# Side-chain swaps in a nanobody designed against a ribonuclease HI family protein

The target was a bacterial ribonuclease HI family protein.

Target sequence: MSDKFIVYSDGGSRNNPGPAAAAAIVEGVAYGQYLGVATNNEAEYQGVILALKKLKQVLGARRAKESLVEARMDSQLIARQLSGIYRIEEPGLKPLFVDAWNLSHFDFKKVEFVYVPRAENKRADAEVNRILDAESK

Starting nanobody sequence: QVQLVESGGGLVQAGGSLRLSCAASGFDLEFHYSAWYRQAPGKEREWVAAIHPIRDNTKYADSVKGRFTISRDNAKNTVYLQMNSLKPEDTAVYYCWVNSDEKYWGQGTQVTVSA

A model of the two together, with the target as the first chain:
Amino acid sequence: MSDKFIVYSDGGSRNNPGPAAAAAIVEGVAYGQYLGVATNNEAEYQGVILALKKLKQVLGARRAKESLVEARMDSQLIARQLSGIYRIEEPGLKPLFVDAWNLSHFDFKKVEFVYVPRAENKRADAEVNRILDAESK
Amino acid sequence: QVQLVESGGGLVQAGGSLRLSCAASGFDLEFHYSAWYRQAPGKEREWVAAIHPIRDNTKYADSVKGRFTISRDNAKNTVYLQMNSLKPEDTAVYYCWVNSDEKYWGQGTQVTVSA
């Protein structure tokens, strides 16, 4: 029997490219990363990678491998690229796609990448903004 | 609980090498932006090198590019700055900096490069 886990991710930059952050909500805990200078899309991908890495860390490798995951994000582009619906054209995103793809296909039983509206991603969005607001001071 | 402790500074002749270490406790360096800064007497603190969380990409200030290498050992929770081909202009206090849930600075370690 496979357990199902929901994770949330977000990422963004000020001035795109500019100061950037990623965030993940995993089992009720918020995790954030300051990224230095990056684009919005790079930060969004890093948020997905952070979410999956933290979930694996929480579950341990064996349990993660047996688990179903729904990875929620408020970027349709990223969700559709990871779901195999959109082509990845941007050179800077290709390595990040491969990193997320490897995590999803080899570390978990199955990962679904799901778009949700920003109103349903508030905690992850707040963590991104907390980090970026600290940089502008 | 969180600490950054630099070590490895000292006096060295121009052309020589030093390796700085920054050991972290209270959080994992692996997931966070880490950098080295330096401050020479009478000057503003300046950025030197960084490891970005995105794919652990490294970046360097133009003045040190090709001579300095930043790296991280996750098992030891330590970030390093390997400094080669040192010049008198590299004389400064070197600080470790990590941006995690908050911004953390080390105490600094003195590097002095004699002509």

All structures were generated computationally, and all effects on binding were predicted from them rather than measured.

## Mutant 1: N99T

With N99T in place, predicted binding fell sharply relative to the starting design. Binder N99 (numbered sequentially along the chain) lay in CDR3, where it rested against target Y34 and hydrogen-bonded to target E135. The mutant could not be placed reliably on the target. Threonine is shorter and branches next to the backbone, so it may have been unable to reach these partners.

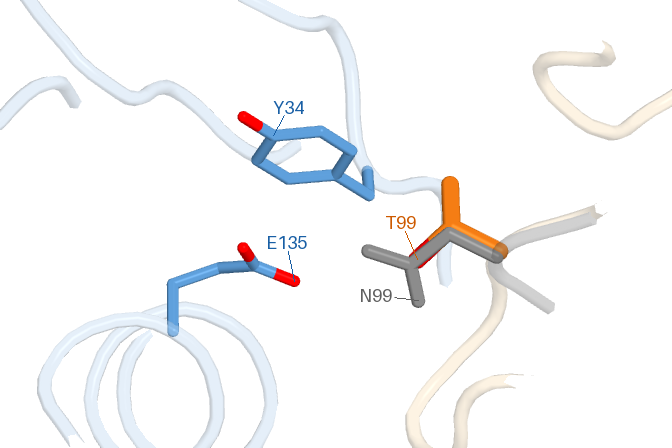
N99T laid onto the earlier design's pose, with the old side chain in gray, the new one in orange and target Y34 and E135 in blue. Each close-up shows one of several predicted models, with close polar atoms joined by dashes; a bond that most other predictions lack is treated as absent in the text.

## Mutant 2: Y33F

The sequence containing Y33F was predicted to bind far more loosely than the starting design. In CDR1, binder Y33 had lain against target Y34 and G36, whereas the mutant had no dependable binding geometry. The swap removed only a hydroxyl, which suggested that this group mattered, although the tyrosine's contacts included no hydrogen bond to the target that would explain why.

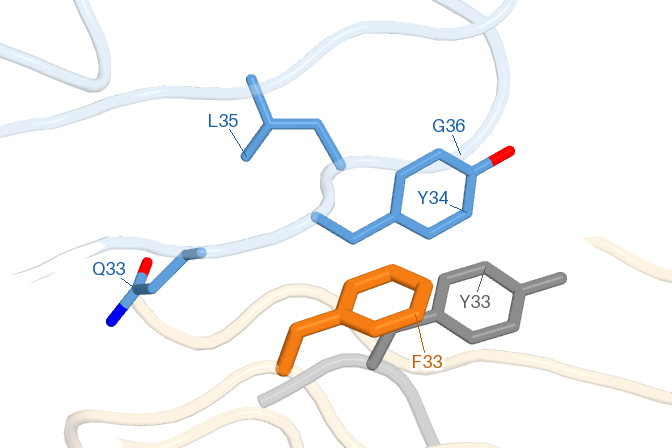
Y33F beside target Q33, Y34, L35 and G36.

## Mutant 3: R55G

Within the binder, R55G greatly decreased the predicted affinity. Binder R55, in CDR2, had leaned on target P95 and L96 and formed a salt bridge with target D99. Glycine offers neither a packing surface nor a charge and can make a loop more flexible, any of which might explain why no convincing complex emerged.

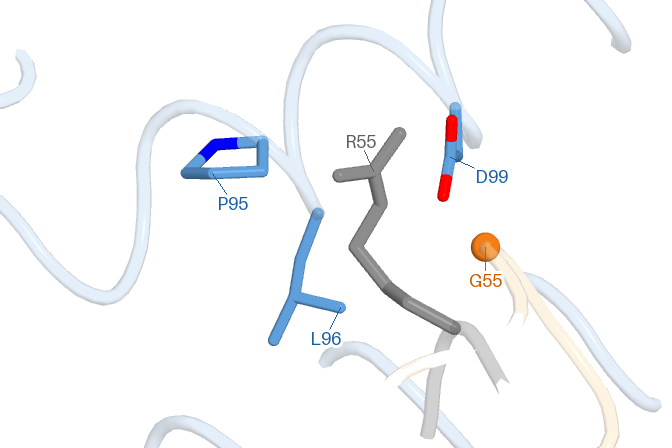
R55G with target P95, L96 and D99.

## Mutant 4: F31L

For F31L, the computed consequence was much worse binding than in the starting design. Binder F31, in CDR1, had made a backbone hydrogen bond to target Q33 while packing against target K53 and K54. The mutant's placement was uncertain, but leucine plausibly covered the hydrocarbon stems of these lysines less well than a flat aromatic ring.

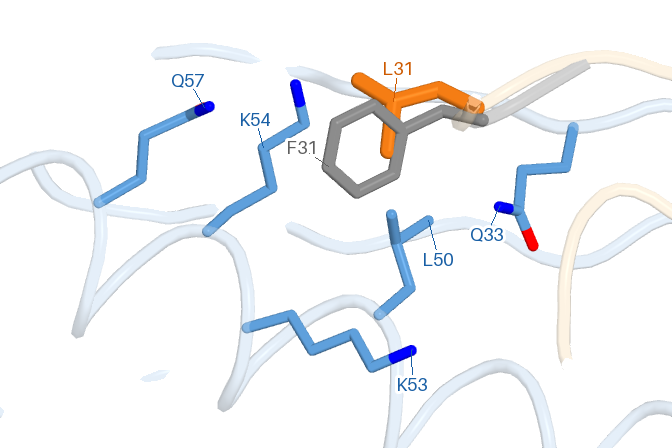
F31L laid onto the earlier design's pose, near target Q33, L50, K53, K54 and Q57.

## Mutant 5: R55Q

With R55Q in CDR2, predicted binding dropped steeply, and the starting design remained the current lead. No reliable arrangement of the complex was found. Glutamine retains some of arginine's length and polarity but cannot form a salt bridge with target D99, so a neutral polar side chain appeared insufficient here.

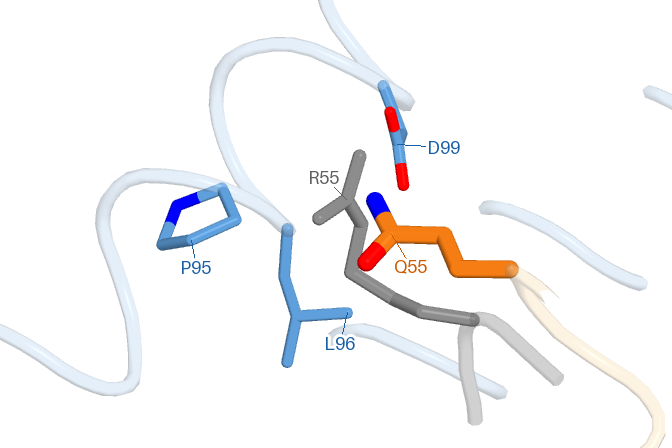
R55Q superimposed on the earlier design's pose, with target P95, L96 and D99.

## Mutant 6: N99M

The sequence containing N99M was predicted to bind far more tightly and became the current lead. Binder M99 gave up the asparagine's hydrogen bond to target E135 but packed against target A134 and E135 as well as Y34. Its flexible, nonpolar side chain probably suited the space between the target's strand and helix.

Elsewhere, binder F31 gained contact with target L50, and binder P53 with target Q33. Binder K103 exchanged its salt bridge with target E135 for a hydrogen bond to that residue's backbone. The added packing seemed to outweigh the polar interactions lost.

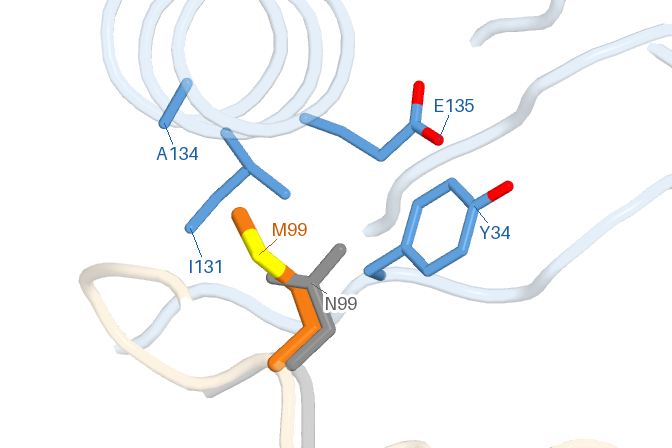
N99M among target Y34, I131, A134 and E135.

## Mutant 7: R55K

Within the N99M lead, R55K strongly decreased the expected affinity. Binder R55 had hydrogen-bonded to the backbone of target P95, in addition to its packing and salt bridge, whereas lysine only grazed target Q46, P95, L96 and D99. Neighbouring binder I54 traded target L35 and Q46 for I49, while binder Y33 and H52 picked up target L35. Positive charge alone was apparently no substitute for arginine's reach and broad guanidinium group.

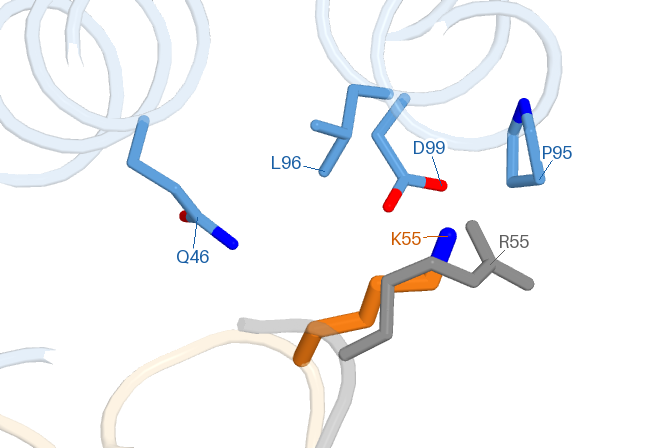
R55K near target Q46, P95, L96 and D99.

## Mutant 8: F31T

The consequence of F31T was a large loss of predicted binding. In the current lead, the ring of binder F31 covered L50, K53 and K54 on a target helix. The mutant yielded no trustworthy pose, and small, polar threonine was probably unable to span that surface.

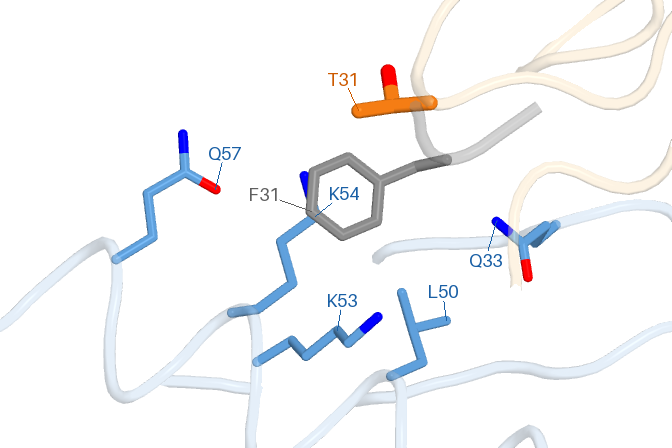
F31T with target Q33, L50, K53, K54 and Q57.

## Mutant 9: D28R

With D28R in place, modelled binding fell far below that of the current lead. Binder D28, in CDR1, had hydrogen-bonded to target Q57, and the mutant could not be positioned with confidence. Replacing a short hydrogen-bond acceptor with a long cation may have removed that bond and introduced repulsion from target K53 and K54 on the same helix.

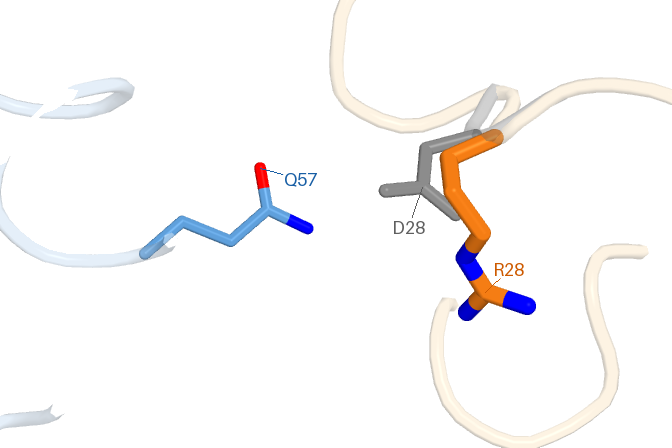
D28R beside target Q57.

## Mutant 10: F31L

The sequence containing F31L, this time alongside N99M, was predicted to bind more loosely than the current lead. Binder L31 kept the backbone hydrogen bond to target Q33 but lost the packing against target L50, K53 and K54. The bond from binder D28 to target Q57 also disappeared. New contacts of binder Y33 with target L35 and binder W97 with target Y34 apparently did not compensate.

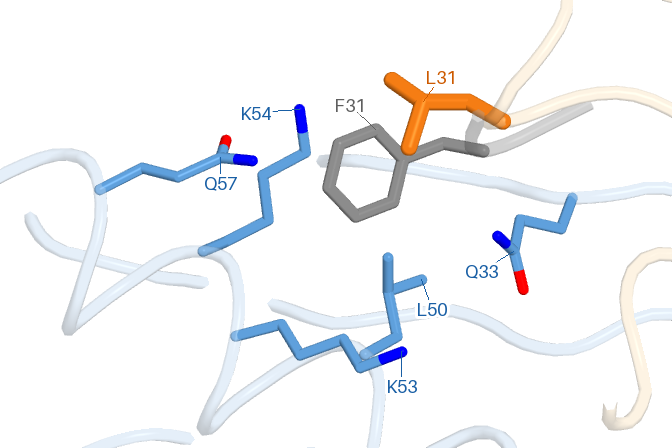
F31L near target Q33, L50, K53, K54 and Q57.

## Mutant 11: E30D

Within CDR1, E30D greatly decreased the computed affinity. Binder E30 had only brushed target K53, and the shorter aspartate made no consistent contact with the target. Binder F31 lost target L50, although binder Y33 and W97 gained target L35 and Y34, respectively. A shift of the loop was possible, but these modest changes did not explain the size of the loss.

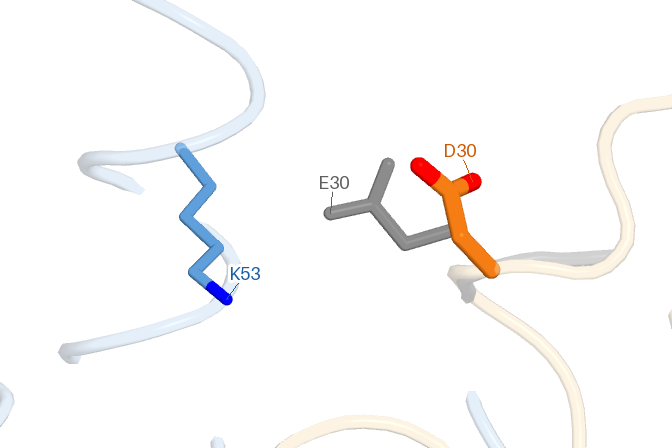
E30D beside target K53.

## Mutant 12: Y33T

For Y33T, the predicted consequence was much better binding, and Y33T/N99M became the current lead. Where tyrosine had packed against target Y34 and G36, binder T33 kept the Y34 contact and added a hydrogen bond to that residue's backbone. A hydroxyl on a short side chain may have let the binder settle more favourably against the target strand.

Binder E30 now formed a salt bridge with target K53, and binder F31 reached target Q57. At target L35, binder H52 replaced its hydrogen bond to the backbone with packing, and binder P53 lost its contact.

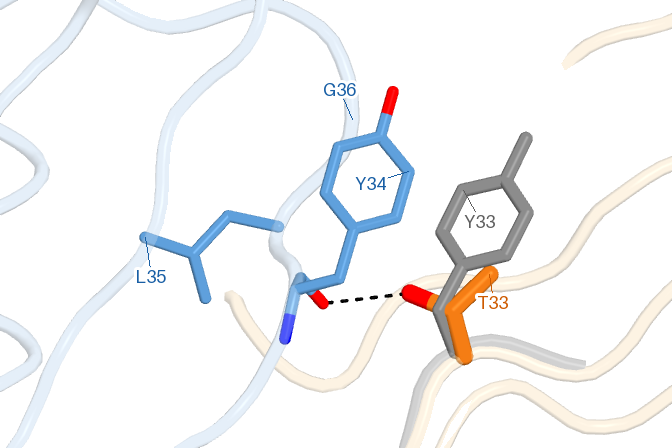
Y33T alongside target Y34, L35 and G36.

## Mutant 13: F31L

With F31L added to Y33T/N99M, predicted binding fell sharply. Leucine again preserved the backbone hydrogen bond to target Q33 but none of the ring's packing, which here involved target L50, K53, K54 and Q57. Binder D28 and E30 also lost their links to target Q57 and K53, respectively. The phenylalanine therefore seemed to hold this stretch of CDR1 against the helix.

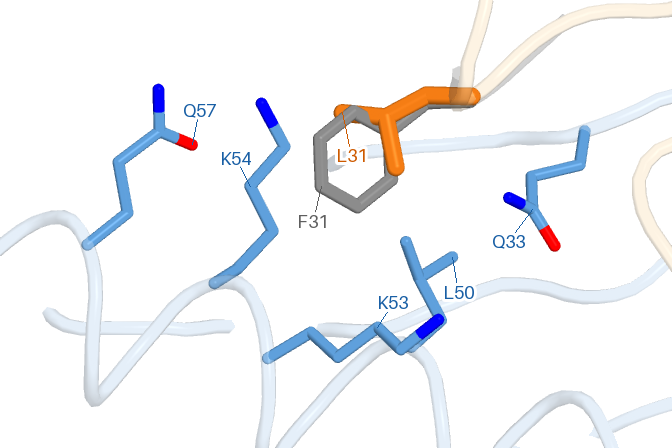
F31L shown with target Q33, L50, K53, K54 and Q57.

## Mutant 14: T33I

The sequence containing T33I was expected to bind far more loosely than the current lead, and its orientation on the target was unresolved. Isoleucine shares threonine's branching but is bulkier and has no hydroxyl to offer the backbone of target Y34. Together with Y33F, this suggested that purely nonpolar side chains were poorly suited to binder position 33.

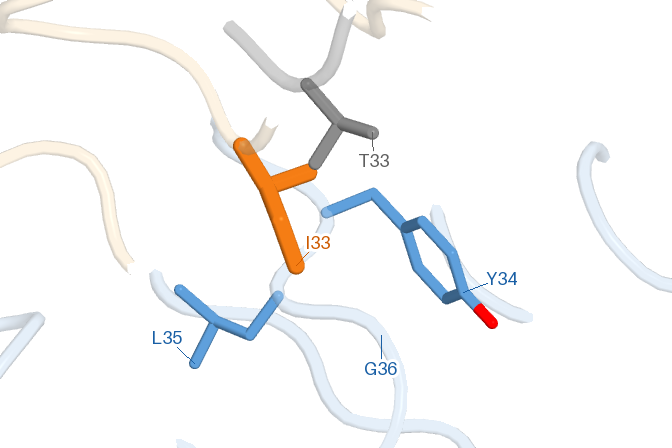
T33I next to target Y34, L35 and G36.

## Mutant 15: M99R

Within CDR3, M99R greatly decreased the predicted affinity. Binder M99 had nestled against target Y34, A134 and E135, and the mutant gave no well-defined complex. Although arginine could in principle have paired with target E135, its bulky charged tip may have been costly to bury or repelled by nearby target R130.

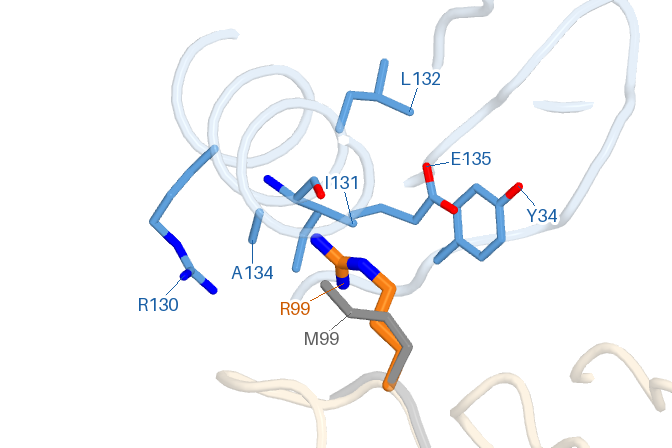
M99R laid onto the earlier design's pose, among target Y34, R130, I131, L132, A134 and E135.

## Mutant 16: R55V

The computed consequence of R55V was much weaker binding than in the current lead. Binder R55 had still engaged target P95, L96 and D99, whereas the mutant could not be seated reliably. Valine is hydrophobic but short and uncharged. Like the glycine, glutamine and lysine swaps, this result suggested that the site needed arginine's length and charged head group together.

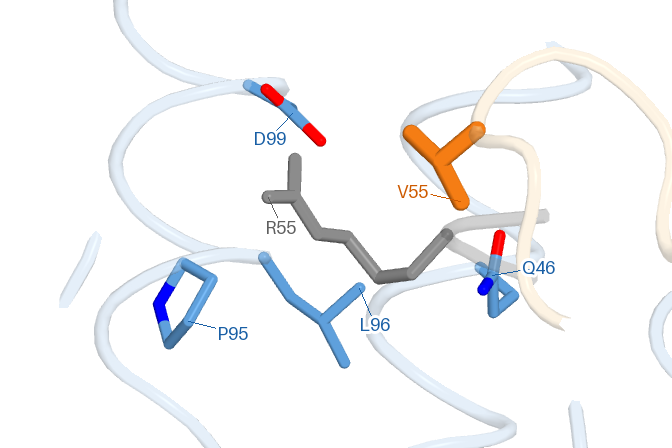
R55V with target Q46, P95, L96 and D99.

## Final design and target preferences

The best design overall was Y33T/N99M, which had a confidently modelled interface and was predicted to bind far better than the starting nanobody.

Final sequence: QVQLVESGGGLVQAGGSLRLSCAASGFDLEFHTSAWYRQAPGKEREWVAAIHPIRDNTKYADSVKGRFTISRDNAKNTVYLQMNSLKPEDTAVYYCWVMSDEKYWGQGTQVTVSA

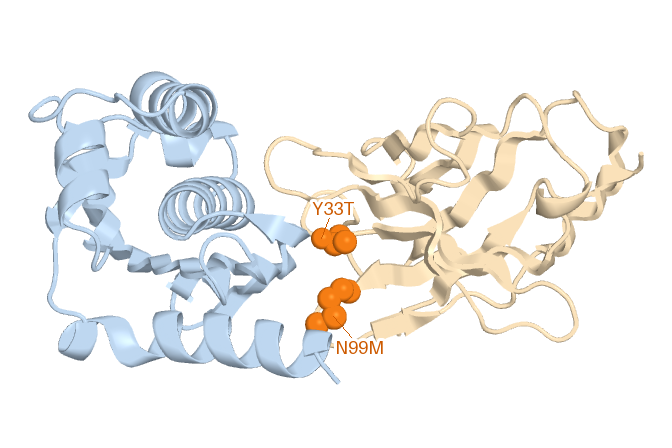
The whole final complex, with the target in pale blue, the binder in pale orange and the side chains changed by Y33T/N99M as orange spheres.

Around target Y34, the predictions favoured a small hydroxyl-bearing threonine at binder position 33, to bond with the strand's backbone, and a flexible, nonpolar methionine at binder position 99, to extend the packing to target A134 and E135. They also favoured an aromatic phenylalanine at binder position 31, against target L50, K53, K54 and Q57, supported by the acidic binder residues D28 and E30. At binder position 55, they favoured arginine, which packed against target P95 and L96 and paired with target D99.

The swaps to avoid, according to the same predictions, were smaller side chains at binder positions 31 and 55, phenylalanine or isoleucine at 33, threonine or arginine at 99, charge reversal at 28 and a shorter acid at 30. Chemical similarity was a poor guide, since even Y33F, R55K and E30D carried large predicted penalties.